# Editing a nanobody against a Bacteriovoracales rhodanese

The target is a rhodanese from Bacteriovoracales, possibly a single domain of it: MHKVSSKEIAKDLAQGKIILIDVREKDEIQAGMIKDAHWFALSKFKANPSWKEEFKKLTKGKEILLYCRSGARSGRVKEILEKEGISAKNIGGYMHLKDQLPTTK

The starting nanobody, numbered sequentially along its chain: EVQLVESGGGLVQAGGSLRLSCAASGSNFSGHAMRWYRQAPGKQRELVASILASGVIYYVDSVKGRFTISRDNAENTLYLQMNSLKPEDTAVYYCWDSDPYGLGEEYWGQGTQVTVSS

A model of the two together, with the target as the first chain:
């Protein structure tokens, strides 16, 4: 998993250089997520082949940073993306990141 | 449905000031990152300023110290205070919003013309 600077993440988010993606499910993000992250649940990658077009539109021109609860699901999403030629970084879990970055709750 | 409406543009002499507003309807944008872009004639649209949901603010170097982005969450309105205006600031200014729970939808206003005469 990639270690990240919260100051660098905030700067890159504000400049539109990166996108931070929460791949957890709805009930988890309703209990709190990292501010300025975008929600795109792991289940969306499985449910419908249209995810490729939706995800590419969401992430166009940006470096992709993924997180989930512990890092396992975001590692799995990284593998799915790599099979499609899409580079992404797994930055770990919400449990750790919430101590470093502002959250919605 | 989100609608963004910019206002406050106009003709101003170099050194002058303008305050742009972007009124949002159809959603509460307090949890969104919002941005101002501008597009000069014959050029590509460029980022001017951003304000994150976290409150972090960014300005492109050419406007830093002259422009101030802010928002009023109670009024669902984004602002850009533009001071010490220069002819190179002449452009159509666009408000931008993105829903973090959406599917990559970006919302743009219609734009407001700013013209700075020398």
């Amino acid at each position: 998993m990639h270690k990240v600077s919260s100051k660098e993440i905030a700067k890159d988010l504000a400049q539109g250089k990166i996108i931070l993606i929460d791949v957890r499910e709805k009930d988890e993000i309703q209990a709190g997520m990292i501010k300025d992250a975008h929600w795109f649940a792991l289940s969306k990658f499985k449910a419908n082949p249209s995810w490729k077009e939706e995800f590419k539109k969401l992430t166009k021109g940006k470096e992709i940073l993924l997180y989930c609860r512990s890092g396992a699901r975001s590692g799995r999403v990284k593998e799915i993306l790599e099979k499609e030629g899409i580079s992404a970084k797994n930055i770990g879990g919400y449990m750790h990141l919430k101590d470093q970055l502002p959250t919605t709750k | 449905e989100v609608q963004l409406v910019e206002s406050g543009g106009g003709l101003v002499q170099a050194g002058g000031s303008l305050r742009l507003s972007c009124a949002a309807s159809g959603s509460n944008f307090s949890g969104h990152a919002m941005r101002w872009y501008r597009q000069a004639p014959g050029k590509q649209r460029e980022l001017v300023a951003s304000i994150l949901a976290s409150g972090v603010i960014y300005y492109v170097d050419s406007v830093k110290g002259r422009f101030t982005i802010s928002r009023d969450n109670a009024e669902n309105t984004l602002y850009l205070q533009m001071n010490s205006l220069k002819p190179e600031d002449t452009a159509v200014y666009y408000c931008w919003d993105s829903d973090p729970y959406g599917l990559g939808e970006e919302y743009w206003g219609q734009g407001t013309q700013v013209t700075v005469s020398s």

All structures and binding outcomes here are computed predictions, and none has been tested by experiment.

## Round 1: A53S/P100I

Is the predicted effect of A53S/P100I on affinity positive, negative, or null?

Result: Strongly negative, so the starting design remains the parent, the best design so far. In the parent, the backbone of CDR2 Ala53 hydrogen-bonds to target Asp36, while CDR3 Pro100 rests on target His38 and forms a backbone-to-backbone hydrogen bond with target Trp39. The variant cannot be placed reliably on the target. Either edit might disturb these backbone contacts.

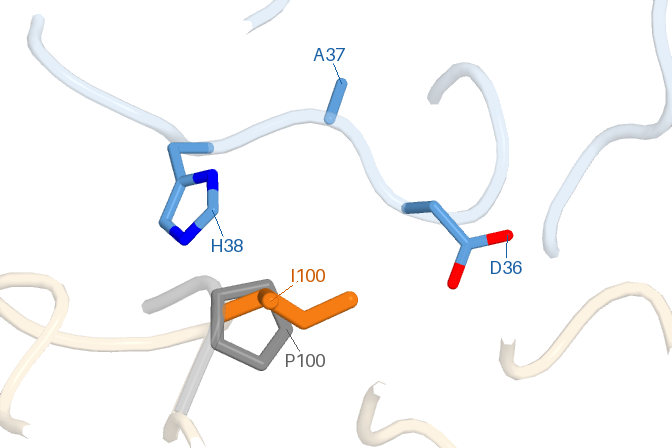
P100I beside target Asp36, Ala37 and His38, with the old side chain gray, the new one orange and target residues blue. Here and below, any dashes link polar atoms that lie close in one sampled model; the text follows the consensus of the predictions, so the two can differ.

## Round 2: L52E/G102L

Would L52E/G102L be expected to mature affinity?

Result: No, predicted affinity erodes sharply, and the parent stays. CDR2 Leu52 lies against target Leu13, Ala14 and Asp36, whereas CDR3 Gly102 only grazes target Trp39. No convincing complex emerges for the variant. Glutamate would bring a negative charge near both nonpolar side chains and an aspartate, though losing the flexible glycine could also matter.

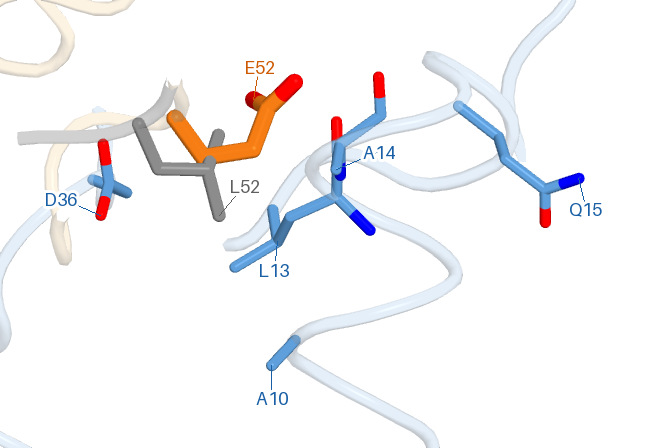
L52E laid onto the parent's pose, near target Leu13, Ala14 and Asp36.

## Round 3: L103P

Classify the modelled effect of L103P on interface affinity: enhancing, neutral, or detrimental?

Result: Enhancing, and L103P is carried forward. CDR3 Leu103 leans on Glu54 in a target helix, and proline does the same, so the contacts do not explain the gain. Proline restricts backbone rotation and may help hold the loop in a suitable shape.

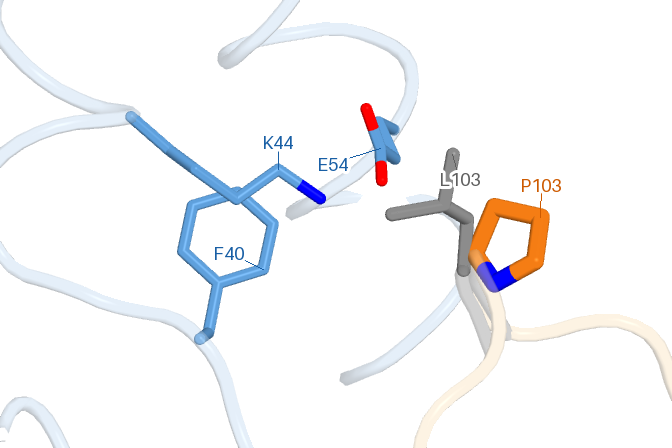
L103P with target Phe40, Lys44 and Glu54.

## Round 4: S54R/E106N

Would S54R/E106N be predicted to bind more weakly than the parent, or more strongly?

Result: More weakly, most likely, so neither edit is kept. CDR2 Ser54 hydrogen-bonds to target Asp36 through both side chain and backbone, and touches target Lys35 and Pro102. Arginine replaces the side-chain bond with a salt bridge, keeps the rest and adds a hydrogen bond to the target's Lys35 backbone.

In CDR3, Glu106 brushes target Lys62, while Asn106 brushes target Leu58 instead, and binder Pro103 leaves target Glu54. The cost cannot be assigned to one edit, but a new salt bridge evidently does not guarantee a gain.

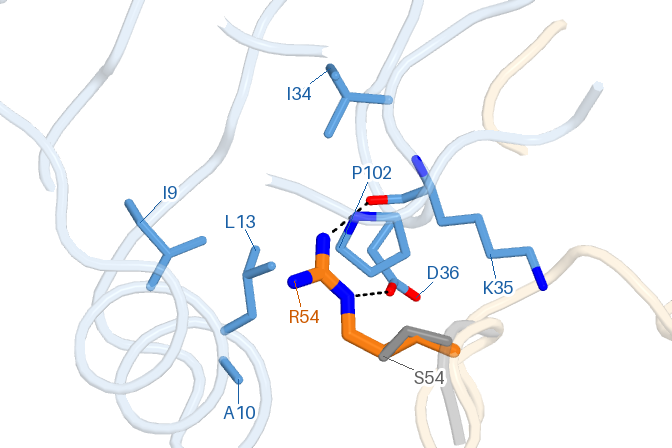
S54R with target Lys35, Asp36 and Pro102.

## Round 5: Y101H

In the model, is Y101H a gain or a loss for binding?

Result: Seemingly a loss, and the parent stands. CDR3 Tyr101 sits against a hydrophobic patch formed by target Ile29, Met33 and Trp39. Histidine makes only glancing contact with these and with target His38. Its smaller, more polar ring probably covers the patch less well.

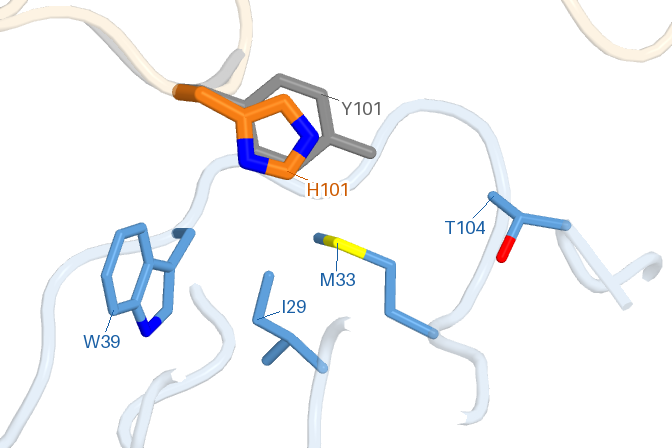
Y101H with target Ile29, Met33 and Trp39.

## Round 6: S50T

Is the computed effect of S50T on affinity positive, negative, or null?

Result: Positive, so S50T joins L103P in the parent. CDR2 Ser50 touches Ala14 in a target helix and hydrogen-bonds to its backbone. Threonine preserves both contacts, and binder Arg35 gains a hydrogen bond to the backbone of target Leu13. The added methyl group may settle this part of the interface while the hydroxyl keeps its role.

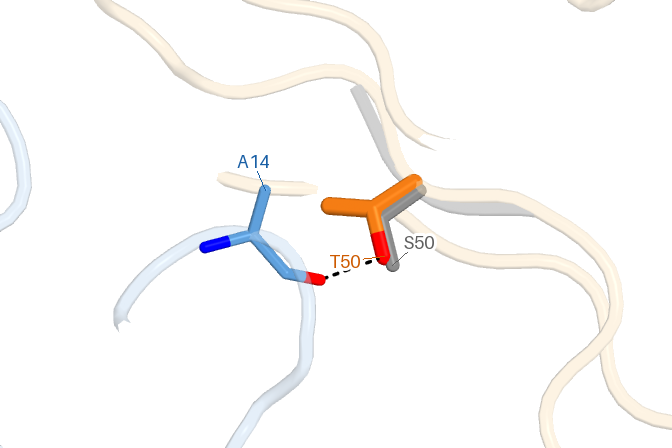
S50T beside target Ala14.

## Round 7: L52V

Would L52V count as an affinity-maturing change in the prediction?

Result: No, predicted affinity falls steeply, and the edit is dropped. Binder Leu52 contacts target Leu13, Ala14 and Asp36, but with valine no dependable binding pose is found. Valine is also hydrophobic, yet it is shorter and branches closer to the backbone. This lone edit suggests that the site needs leucine's reach and shape as well as its nonpolar character.

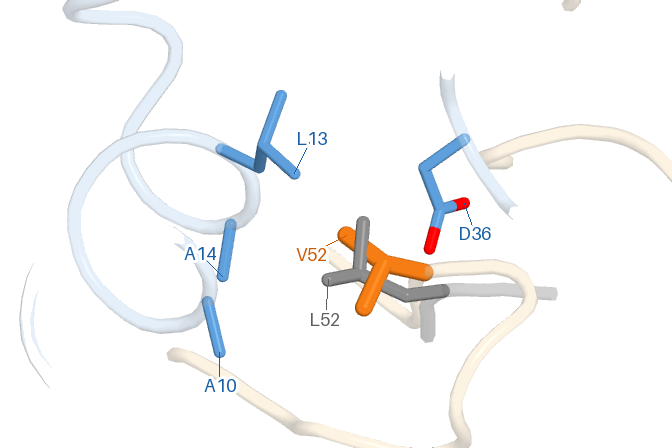
L52V with target Ala10, Leu13, Ala14 and Asp36.

## Round 8: Y101A/G104D

Is Y101A/G104D predicted to be enhancing, neutral, or detrimental to affinity?

Result: Highly detrimental, leaving the parent unchanged. Binder Ala101 gives up the tyrosine's packing on target Ile29, Met33 and Trp39 and merely grazes target Ala37. CDR3 Gly104 lightly touches target His38, Lys57 and Leu58, whereas aspartate finds no lasting partner. Uncovering the hydrophobic patch is a plausible cause, consistent with Y101H, although G104D may contribute.

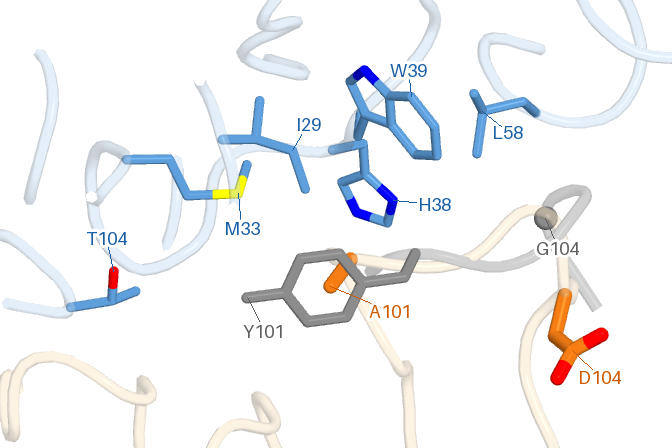
Y101A/G104D with target Ile29, Met33, His38, Trp39 and Leu58.

## Round 9: R35H/S54R

Would R35H/S54R be expected to bind more weakly than the parent, or more strongly?

Result: Much more weakly, most likely, and both edits are discarded. CDR1 Arg35 hydrogen-bonds to the backbone of target Leu13, despite lying near the like-charged target Lys62. Binder Ser54 holds target Asp36 and touches target Pro102. The variant's position on the target is uncertain. Histidine may be too short to replace Arg35, but S54R also features in an earlier loss, so the cause is unresolved.

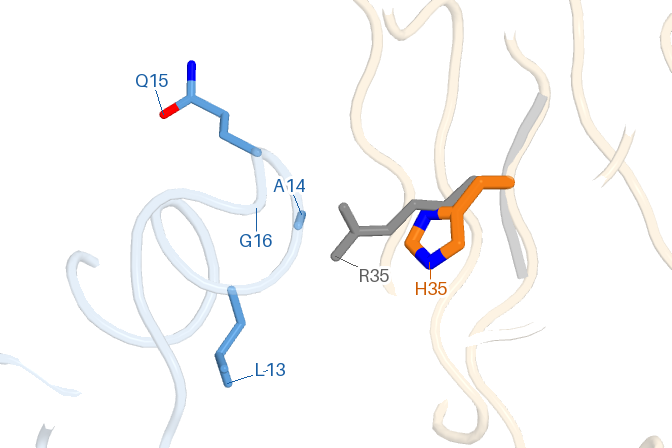
R35H laid onto the parent's pose, near target Leu13, Ala14, Gln15 and Gly16.

## Round 10: G31L/Y101F

Is G31L/Y101F a predicted gain or loss for binding?

Result: Seemingly a gain, and both edits enter the parent. CDR1 Gly31 has no persistent target contact, while leucine reaches target Thr104. Binder Phe101 covers target Ile29, Met33 and Trp39 just as tyrosine does, so the hydroxyl appears dispensable.

Elsewhere, binder Arg35 is no longer close to target Lys62, and binder Pro103 loses its contact with target Glu54. New packing, a less polar ring and reduced repulsion could all help, and neither edit can take sole credit.

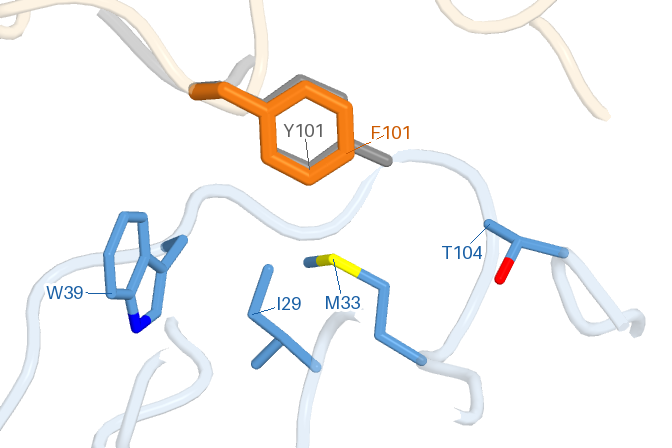
Y101F with target Ile29, Met33, Trp39 and Thr104.

## Round 11: P100T

Is the modelled effect of P100T on affinity positive, negative, or null?

Result: Negative, so proline stays. Binder Thr100 retains the backbone hydrogen bond with target Trp39 and adds packing against target Ala37 and His38, while binder Pro103 regains target Glu54. These contacts do not account for a loss. Proline's value may lie in shaping CDR3, which would also fit the outcome of A53S/P100I.

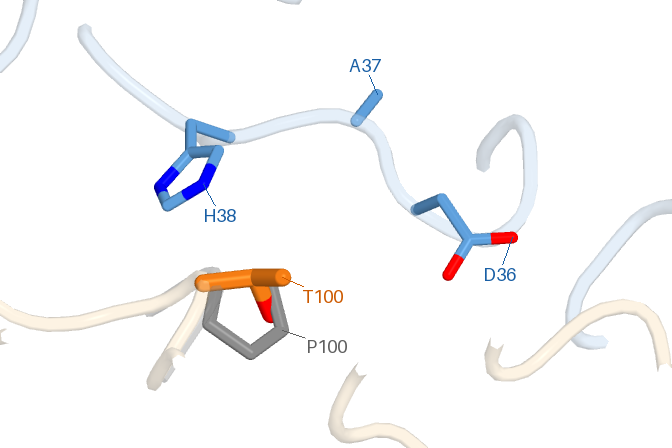
P100T with target Asp36, Ala37 and His38.

## Round 12: D99N/E106S

Would D99N/E106S be expected to mature affinity?

Result: No, predicted affinity stays about flat, and the parent is retained. CDR3 Asp99 scarcely meets target His38, whereas Asn99 hydrogen-bonds to it through its backbone. Binder Glu106 forms a salt bridge with target Lys62 in this parent, and serine forfeits it.

The binder's Gly104 gains a backbone hydrogen bond to target Glu54, and its Glu105 packs against target Lys57. However, binder Phe101 slips off target Trp39, and binder Arg35 again nears target Lys62. The gains and losses may roughly cancel.

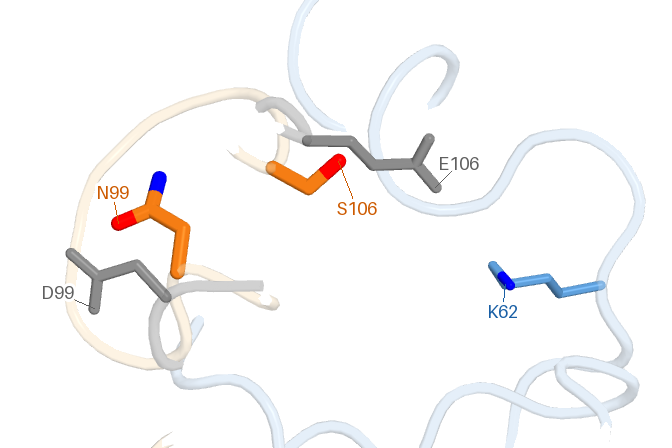
D99N/E106S with target Lys62.

## Round 13: Y58Q/P100T

Classify the computed effect of Y58Q/P100T on affinity: enhancing, neutral, or detrimental?

Result: Severely detrimental, and the pair is set aside. CDR2 Tyr58 lies against target Ala14 and Gln15. Glutamine touches target Lys11 and Ala14 and hydrogen-bonds to target Gln15. Binder Thr100 contacts target Ala37 and His38, but its backbone bond to target Trp39 is gone, as is the packing of binder Phe101 there.

P100T alone costs less on the same parent, so Y58Q appears to deepen the loss. An aromatic face may suit this helix better than a flexible amide.

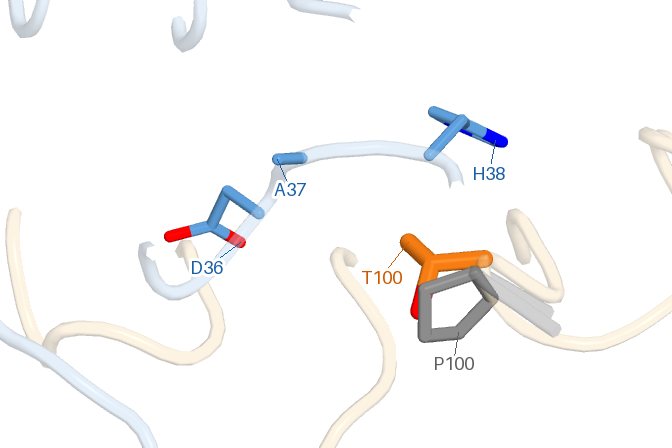
P100T in the double variant, with target Asp36, Ala37 and His38.

## Round 14: G104W

Would G104W be predicted to bind more weakly than the parent, or more strongly?

Result: Probably neither, as the two are roughly equal, and glycine is kept. Binder Gly104 just skims target Lys57 and Leu58, while tryptophan spreads across target Trp39, Phe40, Lys44, Glu54 and Leu58. The broader contact brings no clear benefit, perhaps because fitting a bulky residue into the loop offsets it.

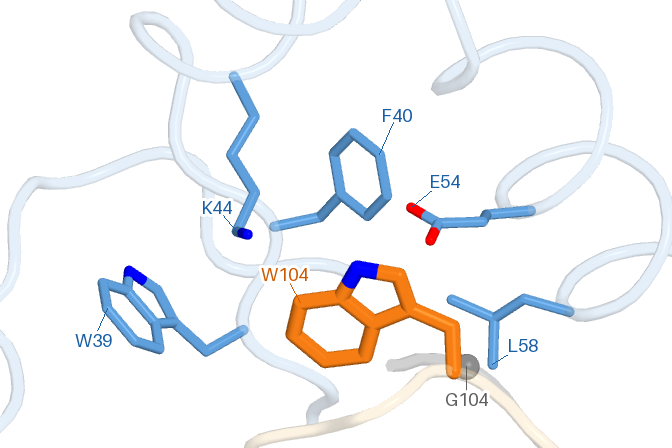
G104W with target Trp39, Phe40, Lys44, Glu54 and Leu58.

## Round 15: Y58F/P100Q

In the model, is Y58F/P100Q a gain or a loss for binding?

Result: Seemingly a loss, so the parent holds. Binder Phe58 preserves the tyrosine's packing on target Ala14 and Gln15. Binder Gln100 keeps the backbone bond with target Trp39, touches target Met33 and hydrogen-bonds to the backbones of target Ile34 and Ala37. The contacts alone leave the decline unexplained. It fits the other replacements of Pro100, though the missing tyrosine hydroxyl may also count.

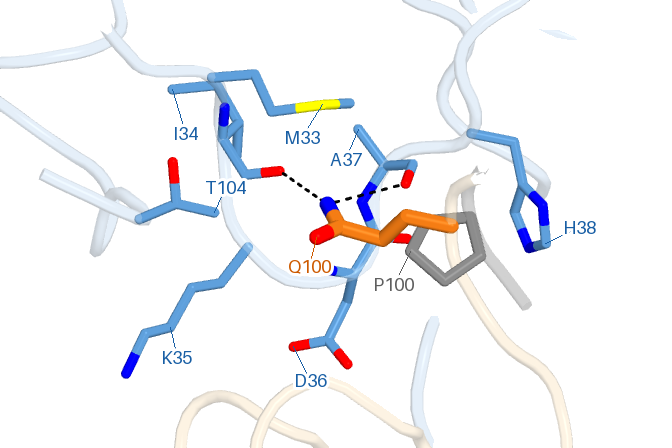
P100Q with target Met33, Ile34, Ala37 and His38.

## Round 16: L52R

Is the predicted effect of L52R on affinity positive, negative, or null?

Result: Strongly negative, and leucine remains. Binder Leu52 nestles against target Leu13, Ala14 and Asp36, while the arginine variant yields no trustworthy pose. Arginine could in principle pair with the aspartate, but its length and charge probably suit the nonpolar neighbours poorly. Together with the valine and glutamate variants, this points to a close fit around leucine.

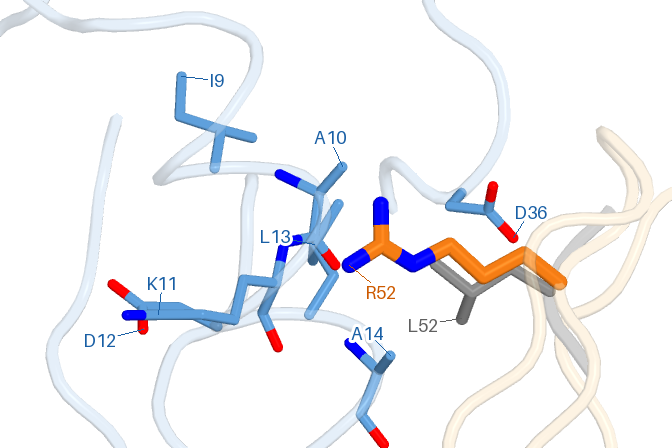
L52R laid onto the parent's pose, near target Ala10, Leu13, Ala14 and Asp36.

## The best design and what the target wants

The best design carries G31L/S50T/Y101F/L103P and is predicted, with a confidently modelled interface, to bind far better than the start: EVQLVESGGGLVQAGGSLRLSCAASGSNFSLHAMRWYRQAPGKQRELVATILASGVIYYVDSVKGRFTISRDNAENTLYLQMNSLKPEDTAVYYCWDSDPFGPGEEYWGQGTQVTVSS

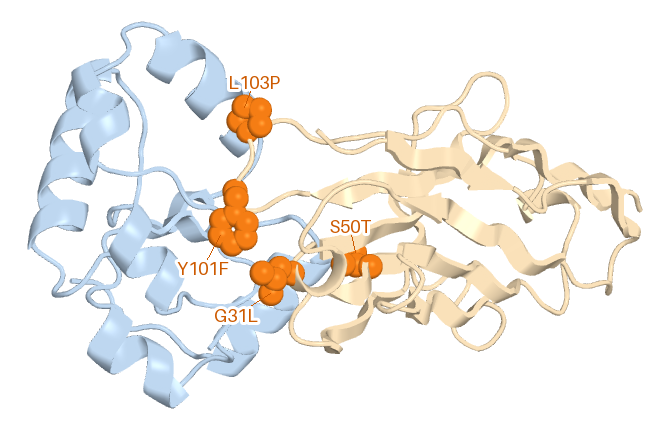
The final complex, with the target pale blue, the binder pale orange and side chains that differ from the start as orange spheres.

Along the target helix bearing Leu13, Ala14 and Gln15, the predictions favor leucine at binder position 52, threonine at 50 and probably an aromatic ring at 58. Binder Arg35 adds a hydrogen bond to the target backbone, and framework Leu47 rests on target Gln15. On the target loop, Asp36 takes hydrogen bonds from binder Ala53 and Ser54, and His38 takes one from binder Ser98.

In CDR3, the predictions favor proline at 100 and 103, and a large hydrophobic ring at 101 to cover target Ile29, Met33 and Trp39. Binder Leu31 adds packing on target Thr104, although its separate value is untested. Binder Glu105 and Glu106 form salt bridges with target Lys57 and Lys62, but the latter bridge is lost in one variant at no net predicted cost.

The predictions argue against shortening or charging binder Leu52, shrinking the ring at 101 and replacing Pro100. Arginine at 54 appears only in losing pairs, and tryptophan at 104 adds no clear advantage. Overall, they favor edits that preserve the hydrophobic fit and backbone hydrogen bonds over edits that simply add contacts.